# Reading a nanobody interface on a P-II nitrogen regulator

A lone tyrosine is the only aromatic residue in this largely helical site on a P-II family nitrogen regulator from Bacteroidota. Around it, aliphatic side chains mix with polar and acidic ones. The binder is a nanobody of 113 residues. All structures and effects here come from computer prediction, and real binding may differ.

Target sequence: MKKIEAIIRRSKYRIVKEALHQQGISFFSYWDVTGVGNEQKGSVYRGVSYSTSDIQRRYLSIVVNDEYEQIAINAILTAAKTGEVGDGKIFVSDIKEAYRIRTSEQGNATI

Starting nanobody: DVQLQASGGGSVQAGGSLRLSCVASQNIDDFISMGWYRQVPGSQRERVALISGKAAPYAGSVEGRFTISRDNAKNSIYLQMNNLKPEDSAVYYCRAYYYTAYWGQGTQVTVSS

Structure prediction before any mutation:
């Protein structure tokens, strides 16, 4: 089991969601986040440069069995890409165990 | 436009094998995924198998019996169907996905008891 976390542009969410659904990946959570990053351009006011590096993005949290790992990554990479700075990142981590709360069932069948 | 040409359907006895082929009109690395779906009359199409890079997830009902593969040089994917059951009888459709779904024409698979 793998956890796939993706930080993507909010404008790309609908396309990413559809790409994931079309691979049979229909169960995941998302929320909006504010990221701190490097400002490439800032505002100038009276000769003083100031900038905000706070950028709003959409965060996806997806847990899949191992056979779905690469297909999920490929779907997100293709659907979210613009080629510009700020396209986001994907993080992959191992999940030791999953439980279905309703039944106390554990393992790969729960996801 | 993307064109998908599916072939290899036919009639077999239960326990038999068939191999489906699907040829795409372009490089199959251009798609997020390709795959096989099947449909029994009066039902929705159901996903049988997908392929994307090295990943090849299967529907639970066919796992261990069906194998999806690809040949990039021939712009093709295949579905090897072993130990066929009457429940596998359906029209099988090849699909490619890149921002939208592209479908081939169906090929009929009929498995008799």
């Amino acid at each position: 089991m793998k956890k796939i976390e993706a930080i993507i542009r909010r404008s790309k969410y609908r396309i990413v969601k559809e790409a994931l659904h079309q691979q049979g990946i229909s169960f995941f959570s998302y929320w909006d986040v504010t990221g701190v990053g490097n400002e490439q351009k800032g505002s100038v006011y009276r000769g003083v440069s100031y900038s905000t590096s706070d950028i709003q993005r959409r965060y996806l949290s997806i847990v899949v069995n191992d056979e779905y790992e690469q297909i999920a990554i490929n779907a997100i990479l293709t659907a979210a890409k613009t080629g510009e700075v700020g396209d986001g990142k994907i993080f992959v981590s191992d999940i030791k165990e999953a439980y279905r709360i309703r039944t106390s069932e554990q393992g790969n069948a729960t996801i | 436009d993307v064109q998908l040409q599916a072939s290899g359907g036919g009639s077999v006895q239960a326990g038999g094998s068939l191999r489906l082929s699907c040829v795409a009109s372009q490089n199959i690395d251009d798609f997020i995924s390709m795959g096989w779906y099947r449909q029994v009359p009066g039902s929705q199409r159901e996903r049988v198998a997908l392929i994307s890079g090295k990943a090849a997830p299967y529907a639970g009902s066919v796992e261990g019996r069906f194998t999806i593969s690809r040949d990039n040089a021939k712009n093709s994917i295949y579905l090897q169907m072993n130990n066929l059951k009457p429940e596998d009888s359906a029209v099988y459709y090849c699909r490619a996905y890149y921002y939208t779904a592209y479908w081939g024409q169906g090929t009929q698979v009929t498995v008799s008891s």

Residues are numbered sequentially along each chain, without an antibody numbering scheme. Every substitution is in the nanobody, and each mutant is made from and compared with the working design, the best so far.

## 1. P57A

What happens when Pro57, in CDR2, becomes alanine?

Result: The mutant is predicted to bind better and becomes the working design. Proline lies against the target's Glu67, Tyr68 and Ile71, while alanine keeps only Glu67 and Tyr68. The contacts alone do not explain the gain, though removing the ring may let the backbone settle more comfortably.

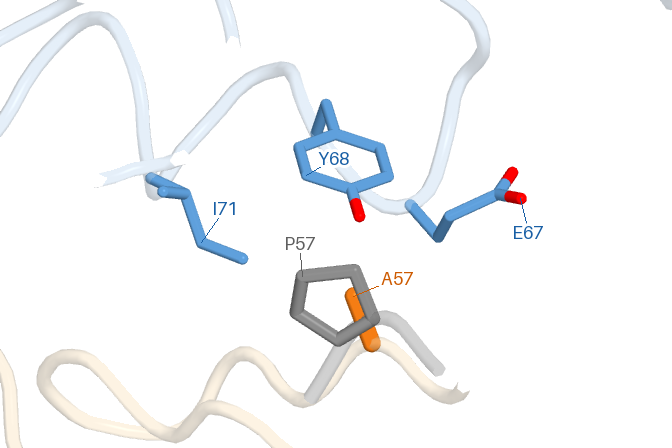
P57A beside the target's Glu67, Tyr68 and Ile71, with the old side chain gray, the new one orange and target residues blue. Throughout, dashed lines are the polar contacts of just the one model drawn; the text goes by what most predictions agree on, which may be fewer bonds.

## 2. Y97E

How does glutamate compare with tyrosine at position 97 of CDR3?

Result: Predicted binding is far worse, so Tyr97 stays. The tyrosine rests on the target's Ala19 and Gln22, whereas the mutant cannot be placed reliably on the target. Trading a broad ring for a negative charge, near the target's Glu18, is a plausible cause.

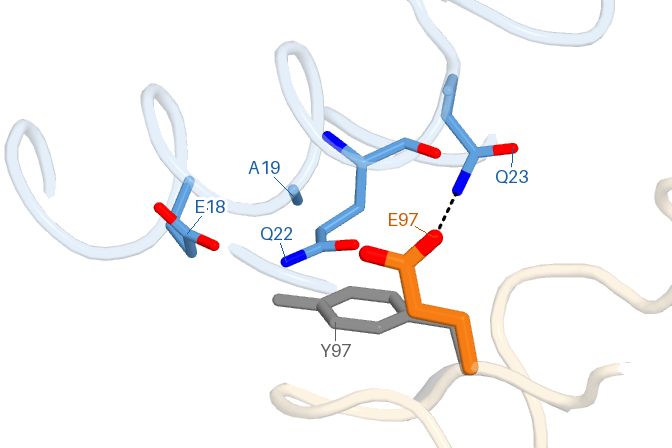
Y97E with the target's Glu18, Ala19, Gln22 and Gln23.

## 3. S52A

What follows from removing the hydroxyl of Ser52 in CDR2?

Result: This mutant is predicted to bind far worse and is dropped. Serine touches the target's Ile71 and hydrogen-bonds to Asn74 through both side chain and backbone. Alanine keeps the Ile71 contact but loses the bonding to Asn74, suggesting that the hydroxyl also helps hold the backbone in position.

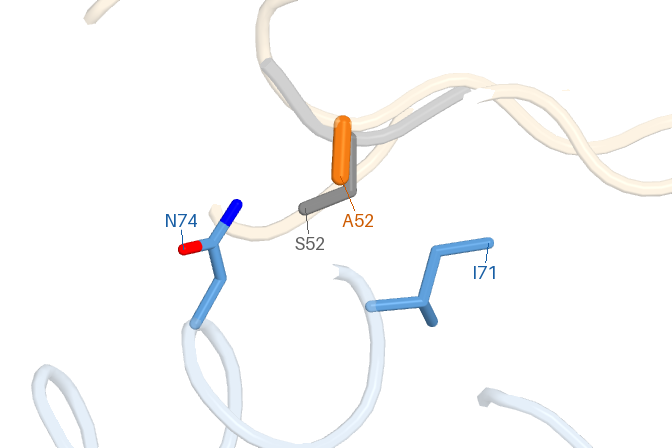
S52A with the target's Ile71 and Asn74.

## 4. L50V

What is the effect of shortening Leu50, in CDR2, to valine?

Result: The model predicts far worse binding, and leucine remains. Leu50 fits against the target's Gln23 and Ile71, which valine only grazes. New packing between the nanobody's Arg95 and the target's Gln22 does not make up for it. Both side chains are hydrophobic, so reach seems to matter.

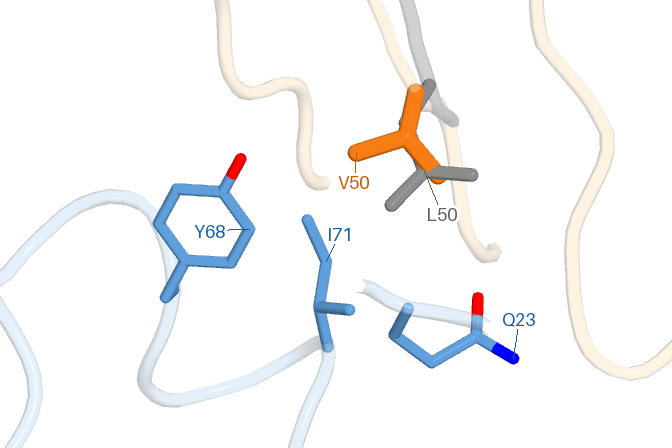
L50V with the target's Gln23, Tyr68 and Ile71.

## 5. I32Y

How does the nanobody fare with tyrosine in place of Ile32 in CDR1?

Result: It is predicted to bind far worse, and the substitution is discarded. Isoleucine sits on the target's Ala75 and Thr78, but with tyrosine no dependable arrangement of the complex emerges. The long, rigid ring may be too bulky for this spot.

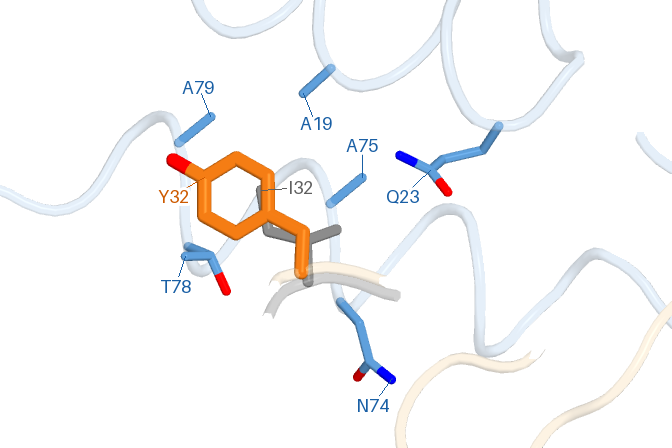
I32Y near the target's Gln23, Asn74, Ala75 and Thr78.

## 6. A55T

What does threonine do in place of Ala55 in CDR2?

Result: Far worse binding is predicted, so alanine is retained. In the working design, Ala55 touches the target's Gln70, and threonine adds Ile71. Extra contact need not mean a better fit: the branched side chain may crowd the helix or strain the loop.

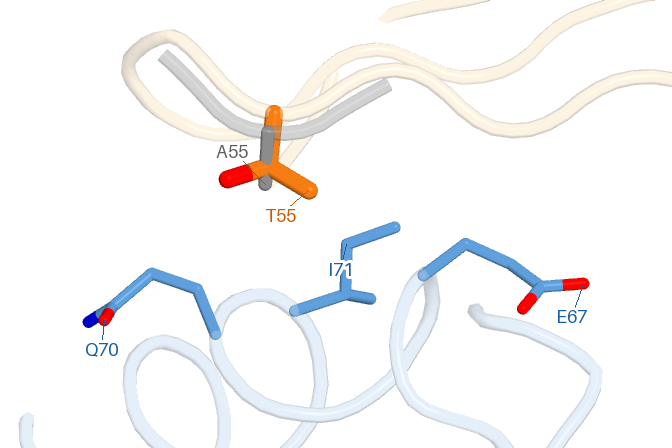
A55T with the target's Glu67, Gln70 and Ile71.

## 7. I32P

Back in CDR1, what happens when Ile32 becomes proline?

Result: The mutant is set aside, as it is predicted to bind far worse. Proline keeps isoleucine's contact with the target's Thr78 but loses Ala75, while the nanobody's Arg95 gains packing on Gln22. The ring probably reaches too short a distance, and it may also distort CDR1.

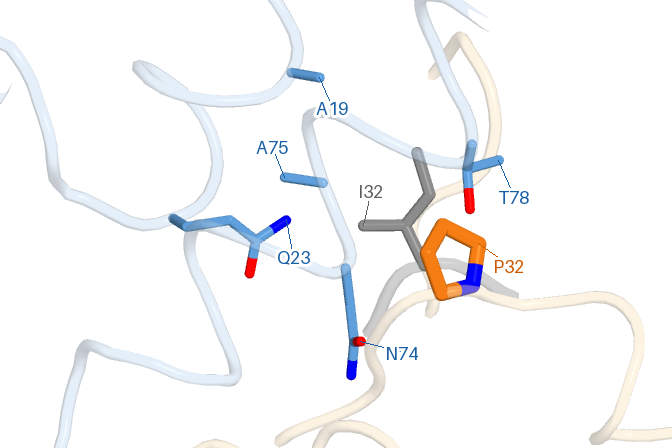
I32P near the target's Asn74, Ala75 and Thr78.

## 8. I32N

How does asparagine, similar in size but polar, compare with Ile32?

Result: Asparagine is predicted to bind far worse and is not kept. Isoleucine's packing on the target's Ala75 and Thr78 gives way to an uncertain placement of the whole nanobody. An amide is costly to bury without hydrogen-bond partners, and this patch probably favors hydrocarbon.

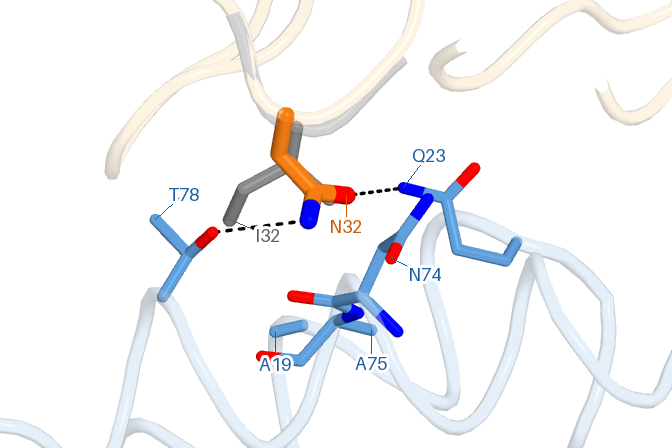
I32N near the target's Gln23, Ala75 and Thr78.

## 9. Y99S

What comes of replacing Tyr99, in CDR3, with serine?

Result: Predicted binding is about the same, and the working design keeps tyrosine. Tyr99 lies against the target's Ile15 and Ala79 and hydrogen-bonds to the backbone of Thr78. Serine makes no lasting contact, so those interactions apparently contribute little overall.

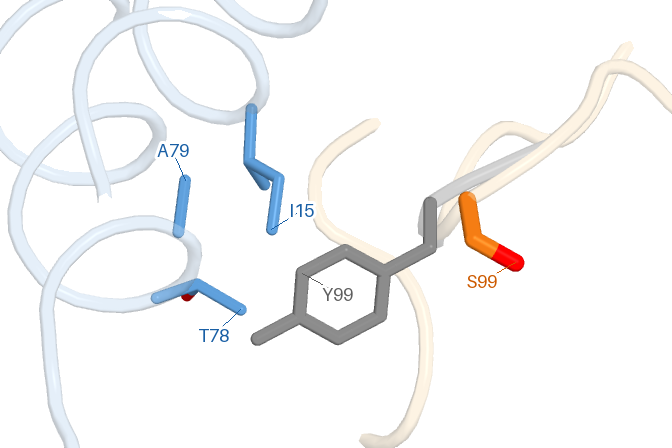
Y99S with the target's Ile15, Thr78 and Ala79.

## 10. Y97G

What happens when glycine removes the side chain of Tyr97 altogether?

Result: The prediction is for far worse binding, so tyrosine stays. Its packing on the target's Ala19 and Gln22 disappears, and glycine finds no stable contact. Besides leaving that surface uncovered, glycine may make CDR3 too flexible.

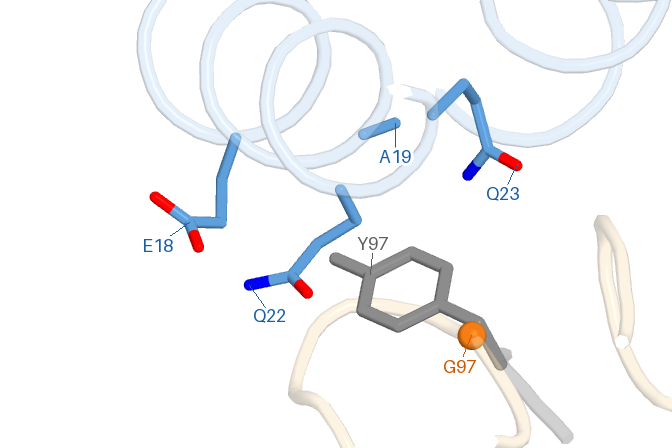
Y97G with the target's Glu18, Ala19, Gln22 and Gln23.

## 11. Y99D

How does a negatively charged aspartate compare with Tyr99?

Result: The mutant is predicted to bind about as well and is not adopted. Like serine, aspartate gives up the contacts with the target's Ile15, Thr78 and Ala79 and forms no steady replacements. The position probably lies at the rim, where a polar side chain can face water.

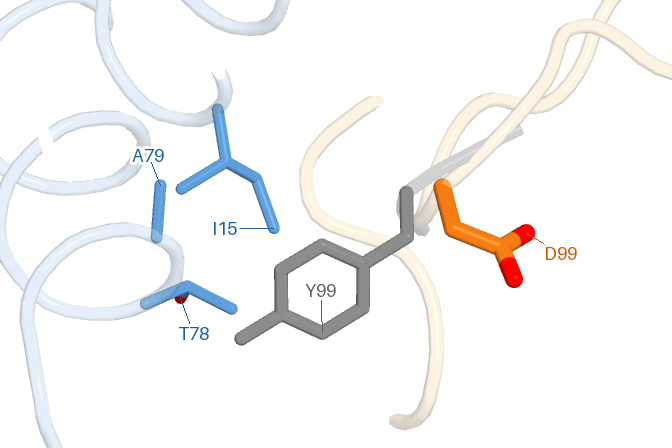
Y99D with the target's Ile15, Thr78 and Ala79.

## 12. Y97H

What is the effect of histidine, a smaller ring, in place of Tyr97?

Result: Predicted binding is worse, and Tyr97 remains. Histidine preserves the packing on the target's Ala19 and Gln22 and adds a hydrogen bond to Gln23. Elsewhere, the nanobody's Arg47 bonds to the Gln23 backbone, while its Tyr99 loses the bond to the Thr78 backbone. The smaller, more polar ring may cover the helix less well despite the new bonds.

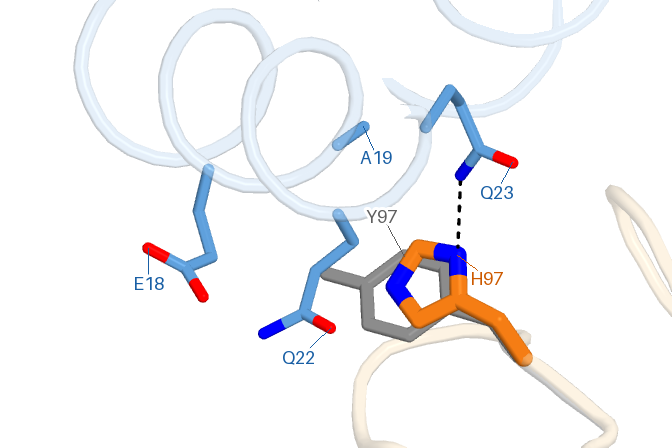
Y97H with the target's Glu18, Ala19, Gln22 and Gln23.

## 13. Y97D

What does aspartate do at position 97?

Result: This mutant is predicted to bind far worse and goes no further. Where tyrosine covers the target's Ala19 and Gln22, aspartate leaves the complex with no trustworthy model. The echo of glutamate supports the idea that negative charge is unwelcome near the target's Glu18.

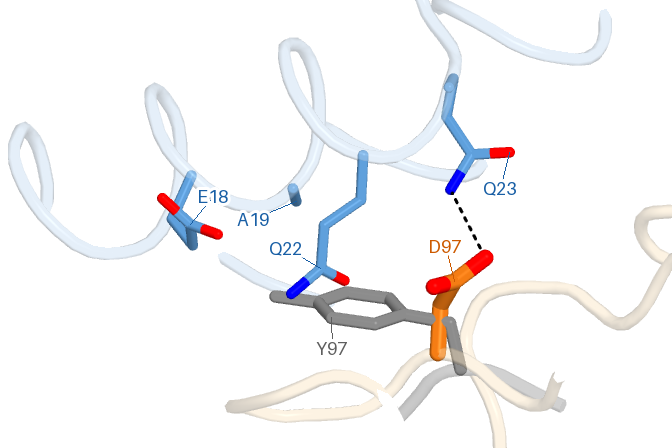
Y97D with the target's Glu18, Ala19, Gln22 and Gln23.

## 14. I32L

What happens when Ile32 becomes its isomer, leucine?

Result: Better binding is predicted, and I32L joins P57A in the working design. Leucine keeps the contacts with the target's Ala75 and Thr78 and extends to Gln23 and Asn74, although the nanobody's Ser52 no longer touches Ile71. Branching farther from the backbone seems to let it span both helices, without tyrosine's bulk, proline's constraint or asparagine's polarity.

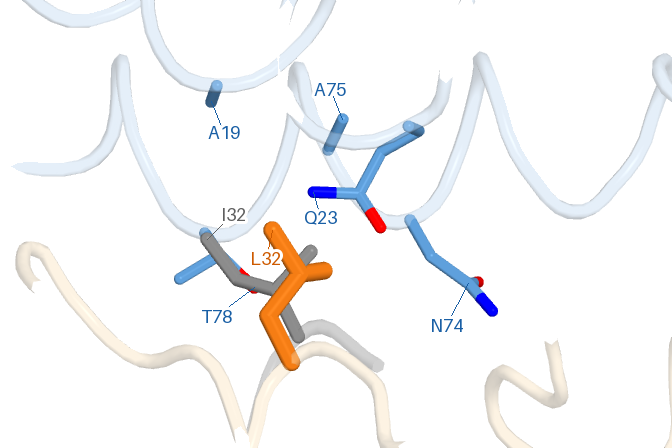
I32L with the target's Gln23, Asn74, Ala75 and Thr78.

## 15. Y97A

How does the nanobody fare when Tyr97 is trimmed to alanine?

Result: It is predicted to bind worse, so tyrosine is kept. Alanine loses the target's Ala19 and only brushes Gln22, and the nanobody's Tyr99 loses its bond to the Thr78 backbone. Meanwhile Leu32 reaches Ala19, and the nanobody's Arg47 hydrogen-bonds to the target's Tyr68 and Gln23 backbone. These gains may soften the loss relative to glycine, though that mutant lacked Leu32, so the comparison is imperfect.

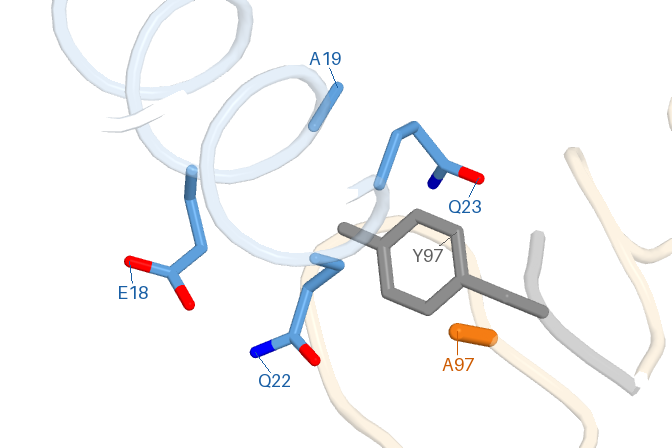
Y97A with the target's Glu18, Ala19, Gln22 and Gln23.

## 16. L50S

What follows when Leu50, in CDR2, becomes serine?

Result: Binding is predicted to be far worse, and leucine stays. Leu50 bridges the target's Gln23 and Ile71, whereas the serine mutant has no convincing position on the target. Together with valine, this suggests a need for a hydrophobic side chain long enough to reach both.

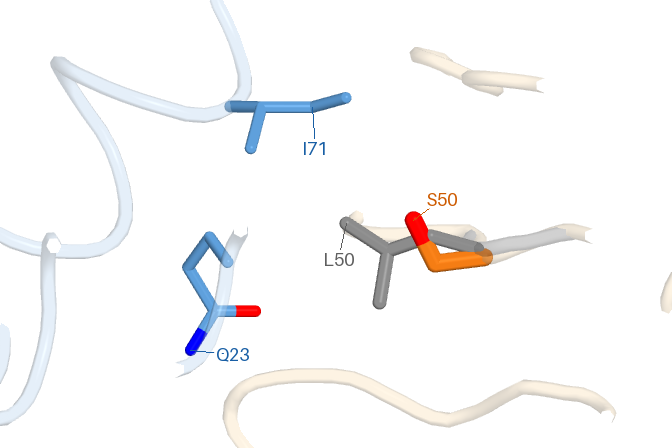
L50S laid onto the earlier design's pose, with the target's Gln23 and Ile71.

## What this target wants

The best design overall is P57A+I32L. It is predicted to bind far better than the starting nanobody, with moderate confidence in the modelled interface.

Final nanobody: DVQLQASGGGSVQAGGSLRLSCVASQNIDDFLSMGWYRQVPGSQRERVALISGKAAAYAGSVEGRFTISRDNAKNSIYLQMNNLKPEDSAVYYCRAYYYTAYWGQGTQVTVSS

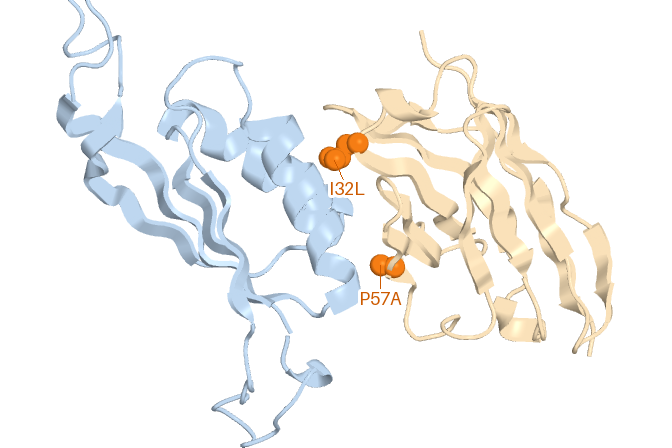
The whole final complex, with the target pale blue, the nanobody pale orange and the side chains changed by P57A+I32L as orange spheres.

The predictions favor an interface carried by nanobody positions 32, 50, 52 and 97. Leucine at 32 spans the target's Gln23, Asn74, Ala75 and Thr78, and leucine at 50 reaches Gln23 and Ile71. Serine at 52 supplies hydrogen bonding to Asn74, while tyrosine at 97 covers Ala19 and Gln22. Alanine is favored over threonine at 55 and over proline at 57, whereas position 99 tolerates serine or aspartate.

The nanobody's Ser33, Arg95 and Tyr98 also meet the target, at Gln23, Gln22 and Thr78 respectively, and its framework Glu63 lies near the like-charged Glu67. None of these is varied, so their importance is unknown.

The predictions argue against aromatic bulk, proline or a polar amide at 32, shorter side chains at 50, loss of the hydroxyl at 52, and branching at 55. At 97, every replacement tried is predicted to bind worse, with glycine and the acidic residues the least favored.